The target is a bacterial VOC family protein.

Target sequence: MAKAKSHVPEGFQTVVPYFHVDGATRFLAFLRDAFGATETYRSVTPEGKIMHASARIGDSMIEVSDATQQWRAMASAIHLYVPDTDAAYARALGAGATTLYEPADMFYGERSAGVTDPFGNKWYIATHVEDIPPAEMESRQKEFARKQSQQGQQQ

Starting minibinder sequence: SRERIRELEEELEYVRRQLRRARKTHRDVAREYKAGIKEARAEGDEEAEATLRQVLRRVNKVYKKRIQRLKEAARELEREIAEAEAAL

Modelled complex:
């Protein structure tokens, strides 16, 4: 008996997002077109439904299957780090996503955008652009909270 | 006040940066899609060509709206600054 070299299969990581969607083949195409996903495995039923598939986005493996009555489609929320938030946002829209929020510079040193894909998943797209010392981060958080309180006031 | 004008000027600079980034991103991404359309036509891949044209139309529509909104936001800030300066 050949023992595994690791409790995590090669190419995978400890936490693996798993998507149940209506239209897994279309979802895999969306991931390819929006985020450059590379499909690594697919098994299908005779009717052409995805029983299980895997794809890599950046350094992370994700898994996909067509929804069933037992395992219904469900929306997920994914925070996705990419080299260029603006480009990923634009490509996601081209692939059929809709805007949750437009690309913006965040006080905590990220450029971020949000989209909802055609399958209901929320993608918080970000690029880490600034390493902020803890003291400065605390200062920025206080200023952000102050401005939010002022914007909520009516004059 | 002069403090209010400085705040408006900072907001205007931020909006102008967003406008520049939106224009650059739109141009760069559209260029990639147009190149893909050209390649699909050269290969006779009608399905790929049609898909890429739809993608490009979607991106153009969204970015045209975003750019227009950013331009209007900049013009509004310019008017507010001018009004605040006139009140000094």
């Amino acid at each position: 008996m050949a023992k595994a070299k690791s409790h995590v299969p090669e190419g995978f990581q400890t936490v693996v997002p798993y998507f149940h969607v209506d239209g897994a083949t279309r979802f895999l195409a969306f991931l390819r077109d929006a985020f450059g996903a590379t499909e690594t495995y697919r098994s299908v039923t005779p009717e052409g439904k995805i029983m299980h598939a895997s794809a890599r986005i950046g350094d992370s493996m994700i898994e996909v299957s067509d929804a069933t009555q037992q395992w219904r489609a469900m929306a997920s929320a994914i925070h996705l780090y990419v080299p260029d938030t603006d480009a990923a946002y634009a490509r996601a829209l081209g692939a059929g996503a809709t805007t949750l929020y437009e690309p913006a510079d965040m006080f905590y040193g990220e450029r971020s955008a949000g989209v909802t894909d055609p399958f209901g998943n929320k993608w918080y797209i970000a690029t880490h652009v600034e390493d902020i010392p803890p003291a400065e981060m605390e200062s920025r958080q206080k200023e952000f909270a102050r401005k939010q309180s002022q914007q909520g006031q009516q004059q | 006040s002069r403090e209010r004008i400085r705040e408006l000027e900072e907001e205007l600079e931020y909006v102008r940066r967003q406008l520049r980034r939106a224009r650059k991103t739109h141009r760069d991404v559209a260029r990639e899609y147009k190149a893909g359309i050209k390649e699909a036509r050269a290969e006779g891949d009608e399905e790929a060509e049609a898909t890429l044209r739809q993608v490009l139309r979607r991106v153009n529509k969204v970015y045209k709206k975003r750019i227009q909104r950013l331009k209007e936001a900049a013009r509004e800030l310019e008017r507010e600054i001018a009004e605040a300066e006139a009140a000094l």

All structures here are computer models, and every effect on binding is a prediction drawn from them, not a measurement.

The first mutant, Y63F in the binder's second helix, is predicted to weaken binding greatly. In the starting design, which serves as the reference, Y63 rests against target Y89 and A90. Phenylalanine keeps the ring and drops only the hydroxyl, yet the mutant has no reliable placement on the target. This suggests that the hydroxyl matters, though the contacts do not show why. Y63 stays.

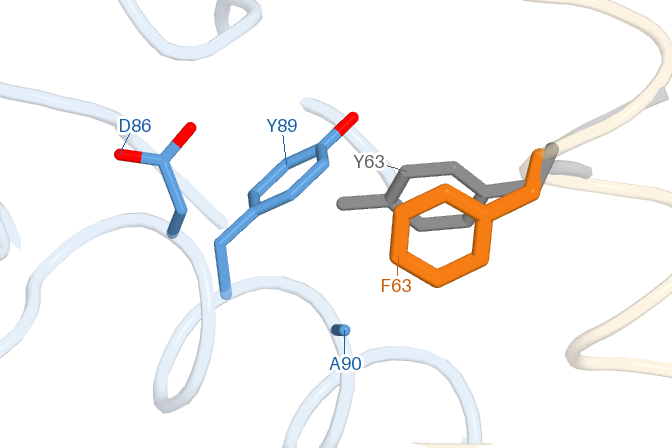
Y63F overlaid on the reference pose near target D86, Y89 and A90, with the old side chain gray, the new one orange and target residues blue. Dashes in these pictures mark polar contacts in a single prediction; the text follows the consensus of the predictions, so the two can differ.

A35Q, in the first helix, leaves predicted binding about the same. Neither alanine nor the longer, polar glutamine makes a steady contact with the target, and the change is not kept.

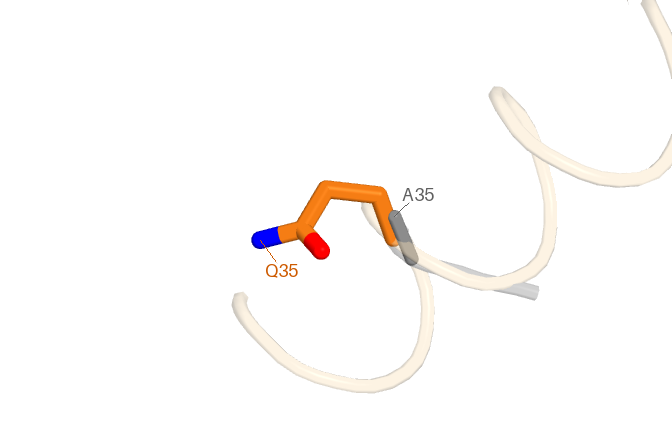
A35Q, with no target residue close enough to draw.

Together, K65G and R75E in the second helix are predicted to strengthen binding. Neither position engages the target before or after, and binder R58 even loses its hydrogen bond to the backbone of target G94, so the contacts do not explain the gain. The pair makes the binder more negative, which might suit the acidic residues around the site, but neither change can be credited alone. This mutant becomes the reference.

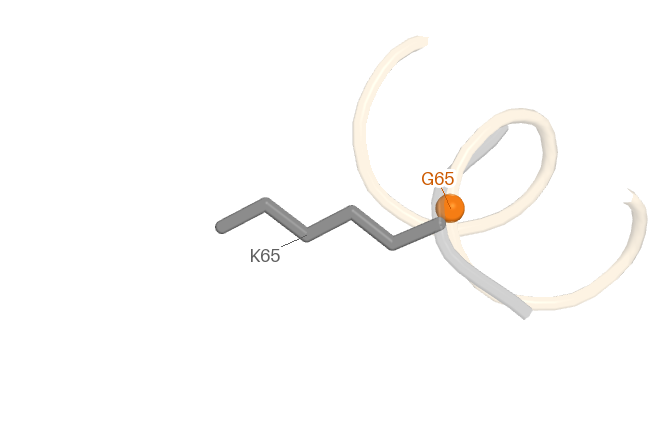
K65G, with no target residue near enough to be shown.

With E32R, binding is predicted to weaken sharply. E32, in the first helix, forms a salt bridge with target R91. Arginine would put a positive charge opposite another, which probably explains why the mutant finds no convincing pose. The reference keeps its glutamate.

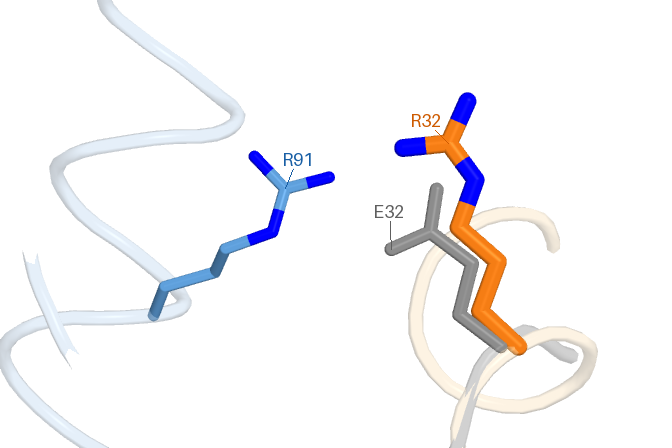
E32R overlaid on the reference pose beside target R91.

T25L is also predicted to weaken binding by a wide margin. T25 sits in the first helix against target D86, and with leucine there the complex cannot be modelled with confidence. A larger, purely hydrophobic side chain may fit poorly so close to an aspartate. The change is dropped.

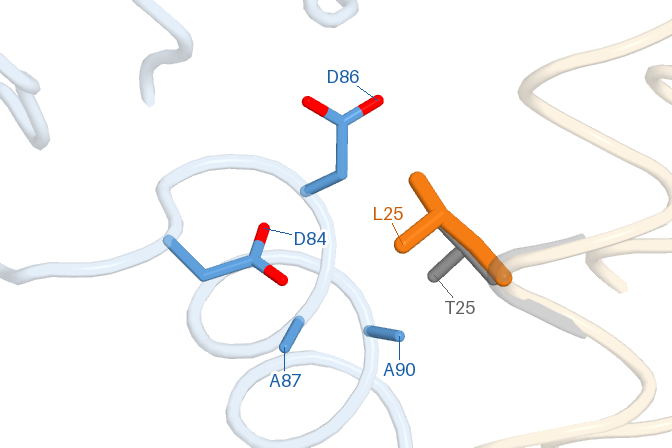
T25L overlaid on the reference pose, with target D84, D86, A87 and A90.

For R58E, the prediction is much weaker binding. In the reference, R58 reaches from the second helix to lie against target L93, G94 and G96, and hydrogen bonds to the backbone of L93, G96 and A97. Here a target helix ends and turns into a loop. Such helix ends expose carbonyl oxygens, which suit arginine's hydrogen bond donors and would likely repel glutamate. The mutant has no dependable pose, and R58 is retained.

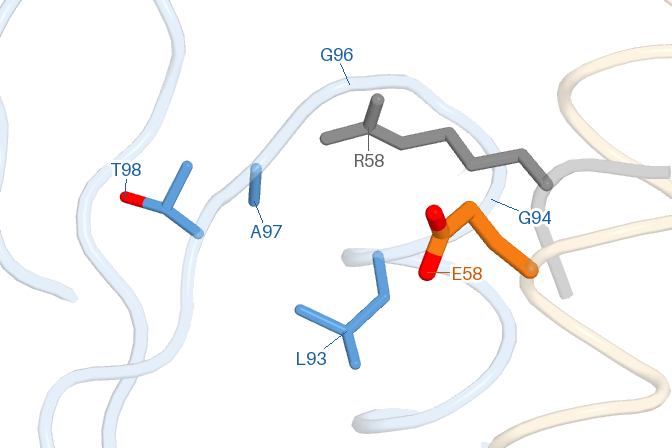
R58E beside target L93, G94, G96, A97 and T98.

R66W, in the second helix, is predicted to strengthen binding. R66 lies against target E102, forms a salt bridge with it and hydrogen bonds to the backbone of P103, but it also sits near the like charge of target R111. Tryptophan gives up the polar bonds and packs against both E102 and P103. A broad ring on this loop, along with relief from the repulsion, plausibly outweighs the loss. Meanwhile binder R58 regains its hydrogen bond to the backbone of target G94 but stops packing against that residue. W66 joins the reference.

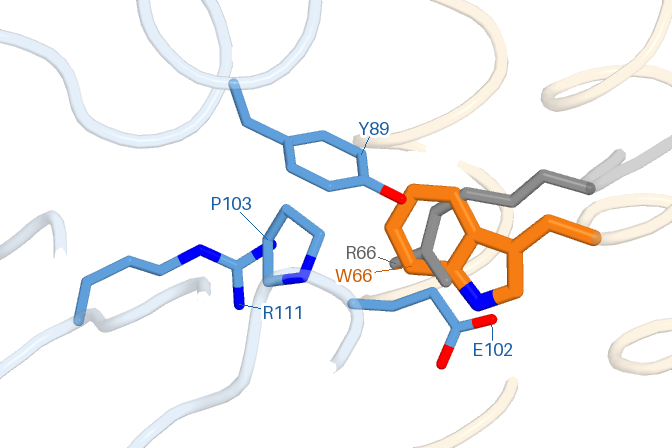
R66W among target Y89, E102, P103 and R111.

Combining Y14T and Y33K, both in the first helix, is predicted to weaken binding severely. Binder Y14 lies against target D105 and hydrogen bonds to its backbone, while binder Y33 only grazes target A90 and R91. Neither replacement holds a steady contact, and binder R21 shifts its salt bridge from target D86 to D105. Threonine is probably too short to do the job of Y14, but the lysine may share the blame. Neither change is kept.

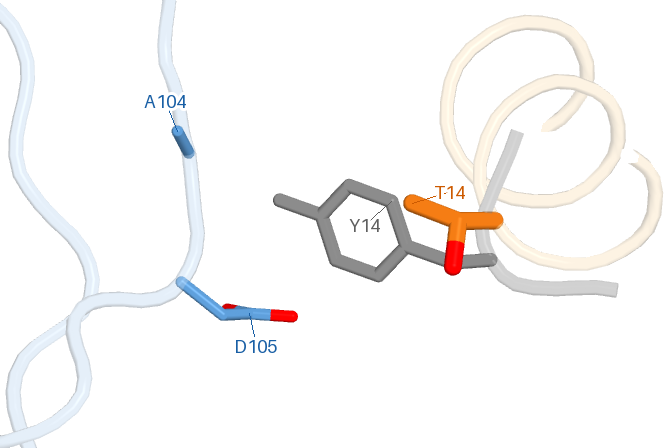
Y14T next to target A104 and D105.

V55Y is predicted to strengthen binding. From the second helix, valine touches only target G94. Tyrosine keeps that contact, extends to target A95 and D33, and hydrogen bonds to D33. Binder V29 also gains packing against target R91, and binder Y33 and R58 against G94. Glycine leaves a flat patch that a ring can cover, and the hydroxyl can reach a polar partner beyond it, which likely accounts for the gain. This mutant is the new reference.

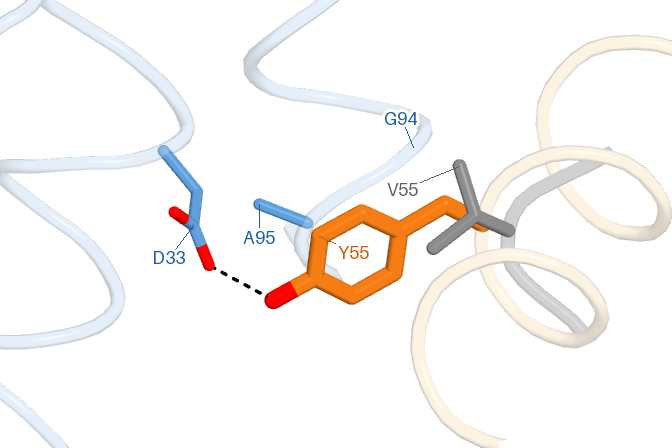
V55Y with target D33, G94 and A95.

E7R makes no real difference to predicted binding. The position is early in the first helix and has no lasting contact with the target with either charge. The reference is unchanged.

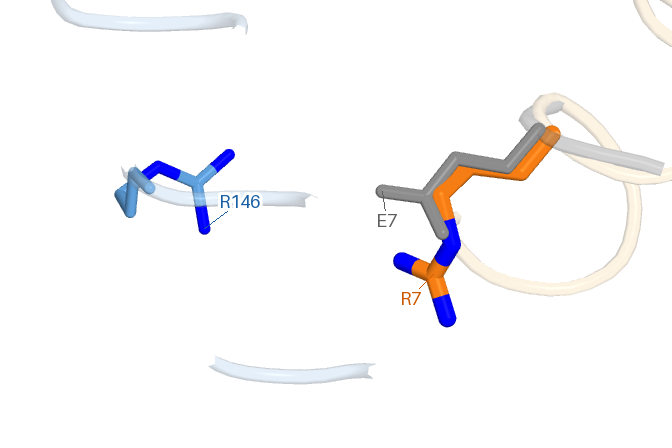
E7R, with target R146 drawn.

The pair Q18T and Y33E, in the first helix, is predicted to weaken binding substantially. Q18 hydrogen bonds to target R111 and binder Y33 now rests on target G94, and both contacts vanish in the mutant. So do the salt bridge from binder R17 to target D105 and the packing of binder V59 against target A90. The shorter side chains may simply fail to reach, though the loss cannot be divided between them. Both changes are discarded.

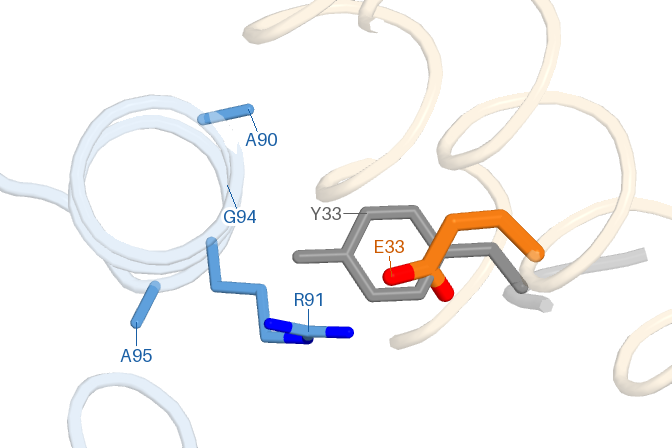
Y33E near target A90, R91, G94 and A95.

Predicted binding holds roughly steady with R21Y. In the first helix, R21 forms a salt bridge with target D105 and lies against target R111 despite their shared charge. Tyrosine keeps the packing and removes both the attraction and the repulsion, which may roughly cancel. R21 remains in the reference.

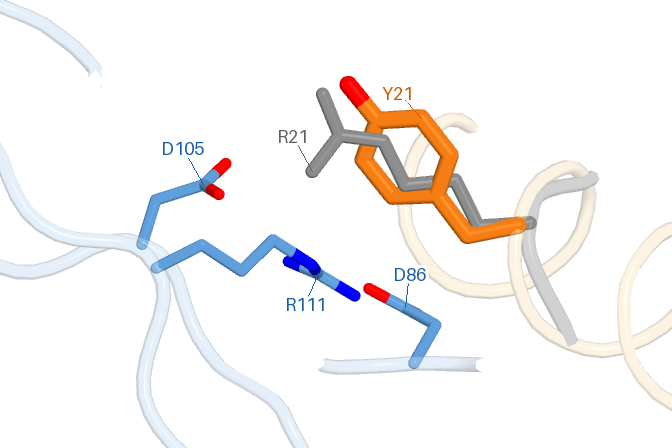
R21Y among target D86, D105 and R111.

Y33S with R58M, one change in each helix, is predicted to weaken binding greatly. Binder Y33 and R58 both pack against target G94, and R58 also touches G96 and hydrogen bonds to the G94 backbone. Serine lacks the ring, methionine cannot donate that bond, and the mutant has no reliable pose. The result agrees with R58E in suggesting a need for arginine, although Y33S could contribute as well. The pair is not carried forward.

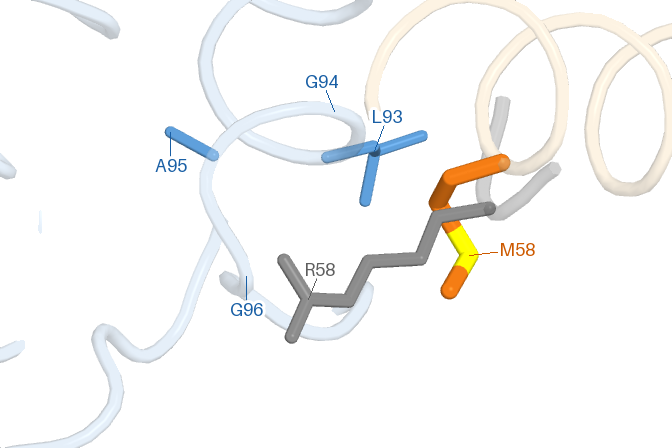
R58M beside target L93, G94, A95 and G96.

R21M is about neutral for predicted binding. Like tyrosine, methionine packs against target R111 without the salt bridge to D105 or the charge clash, though binder R17 now comes close to the like charge of R111. Position 21 therefore seems to tolerate long side chains with or without a charge. The reference stays as it is.

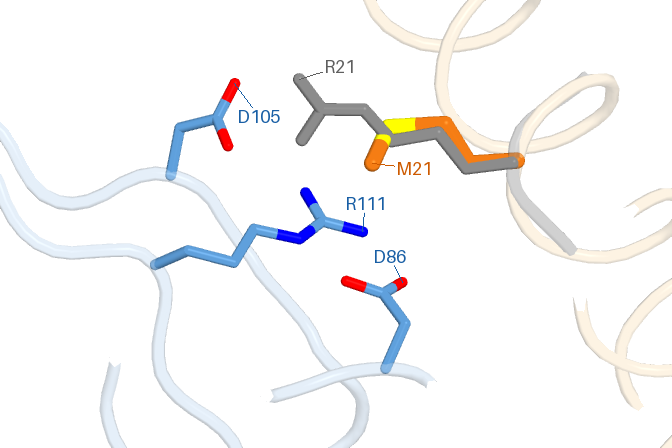
R21M with target D86, D105 and R111.

Q18F is predicted to weaken binding. Phenylalanine trades glutamine's hydrogen bond to target R111 for packing against target P103 and A104. The polar bond appears to be worth more than the added hydrophobic contact, a reading consistent with the earlier mutant carrying Q18T. Q18 stays.

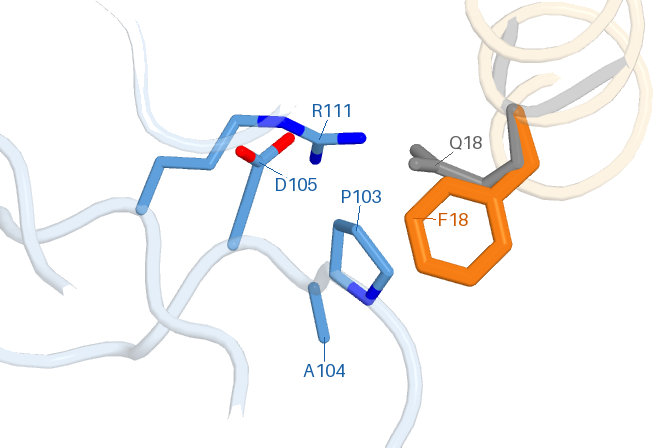
Q18F near target P103, A104, D105 and R111.

The best design carries V55Y, K65G, R66W and R75E. It has a confidently modelled interface and is predicted to bind much more strongly than the starting design.

Final sequence: SRERIRELEEELEYVRRQLRRARKTHRDVAREYKAGIKEARAEGDEEAEATLRQYLRRVNKVYKGWIQRLKEAAEELEREIAEAEAAL

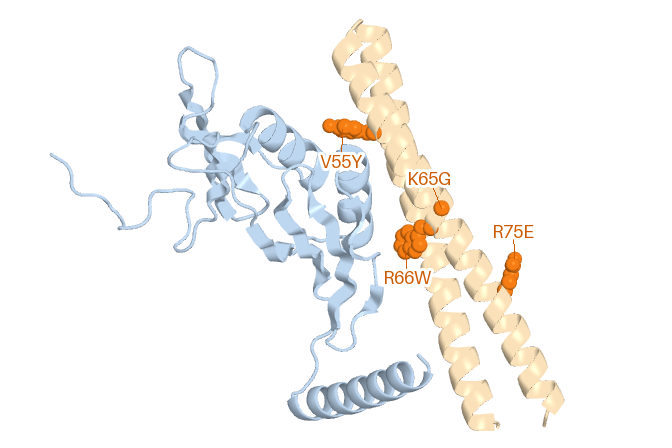
The whole final complex, with the target pale blue, the binder pale orange and side chains that differ from the start as orange spheres.

For this target, the predictions favor a binder that covers the helix from D86 to A95 and reaches across to E102, P103, D105 and R111. Along that helix, they favor a small residue such as threonine at binder position 25 against target D86, an acid at 32 opposite R91, and tyrosine at 63 over Y89 and A90. Binder V29, V59 and V62 add hydrophobic packing, though they are untested. At the helix end, the preferred residues are arginine at 58 to bond with the target backbone and tyrosine at 55 to cover G94 and reach target D33.

Over the neighboring target loop and strands, the predictions favor tryptophan at binder position 66 on E102 and P103, and a hydrogen bonding partner for R111, such as glutamine, at 18. Binder Y14 and Y33 look worth keeping, and G65 and E75 are favored as a pair, but all four are tested only in combinations. Binder positions 7, 21 and 35 tolerate the changes tried. The models argue against reversing the charge at 32 or 58, putting leucine at 25, removing the hydroxyl at 63, or exchanging the hydrogen bond at 18 for hydrophobic packing.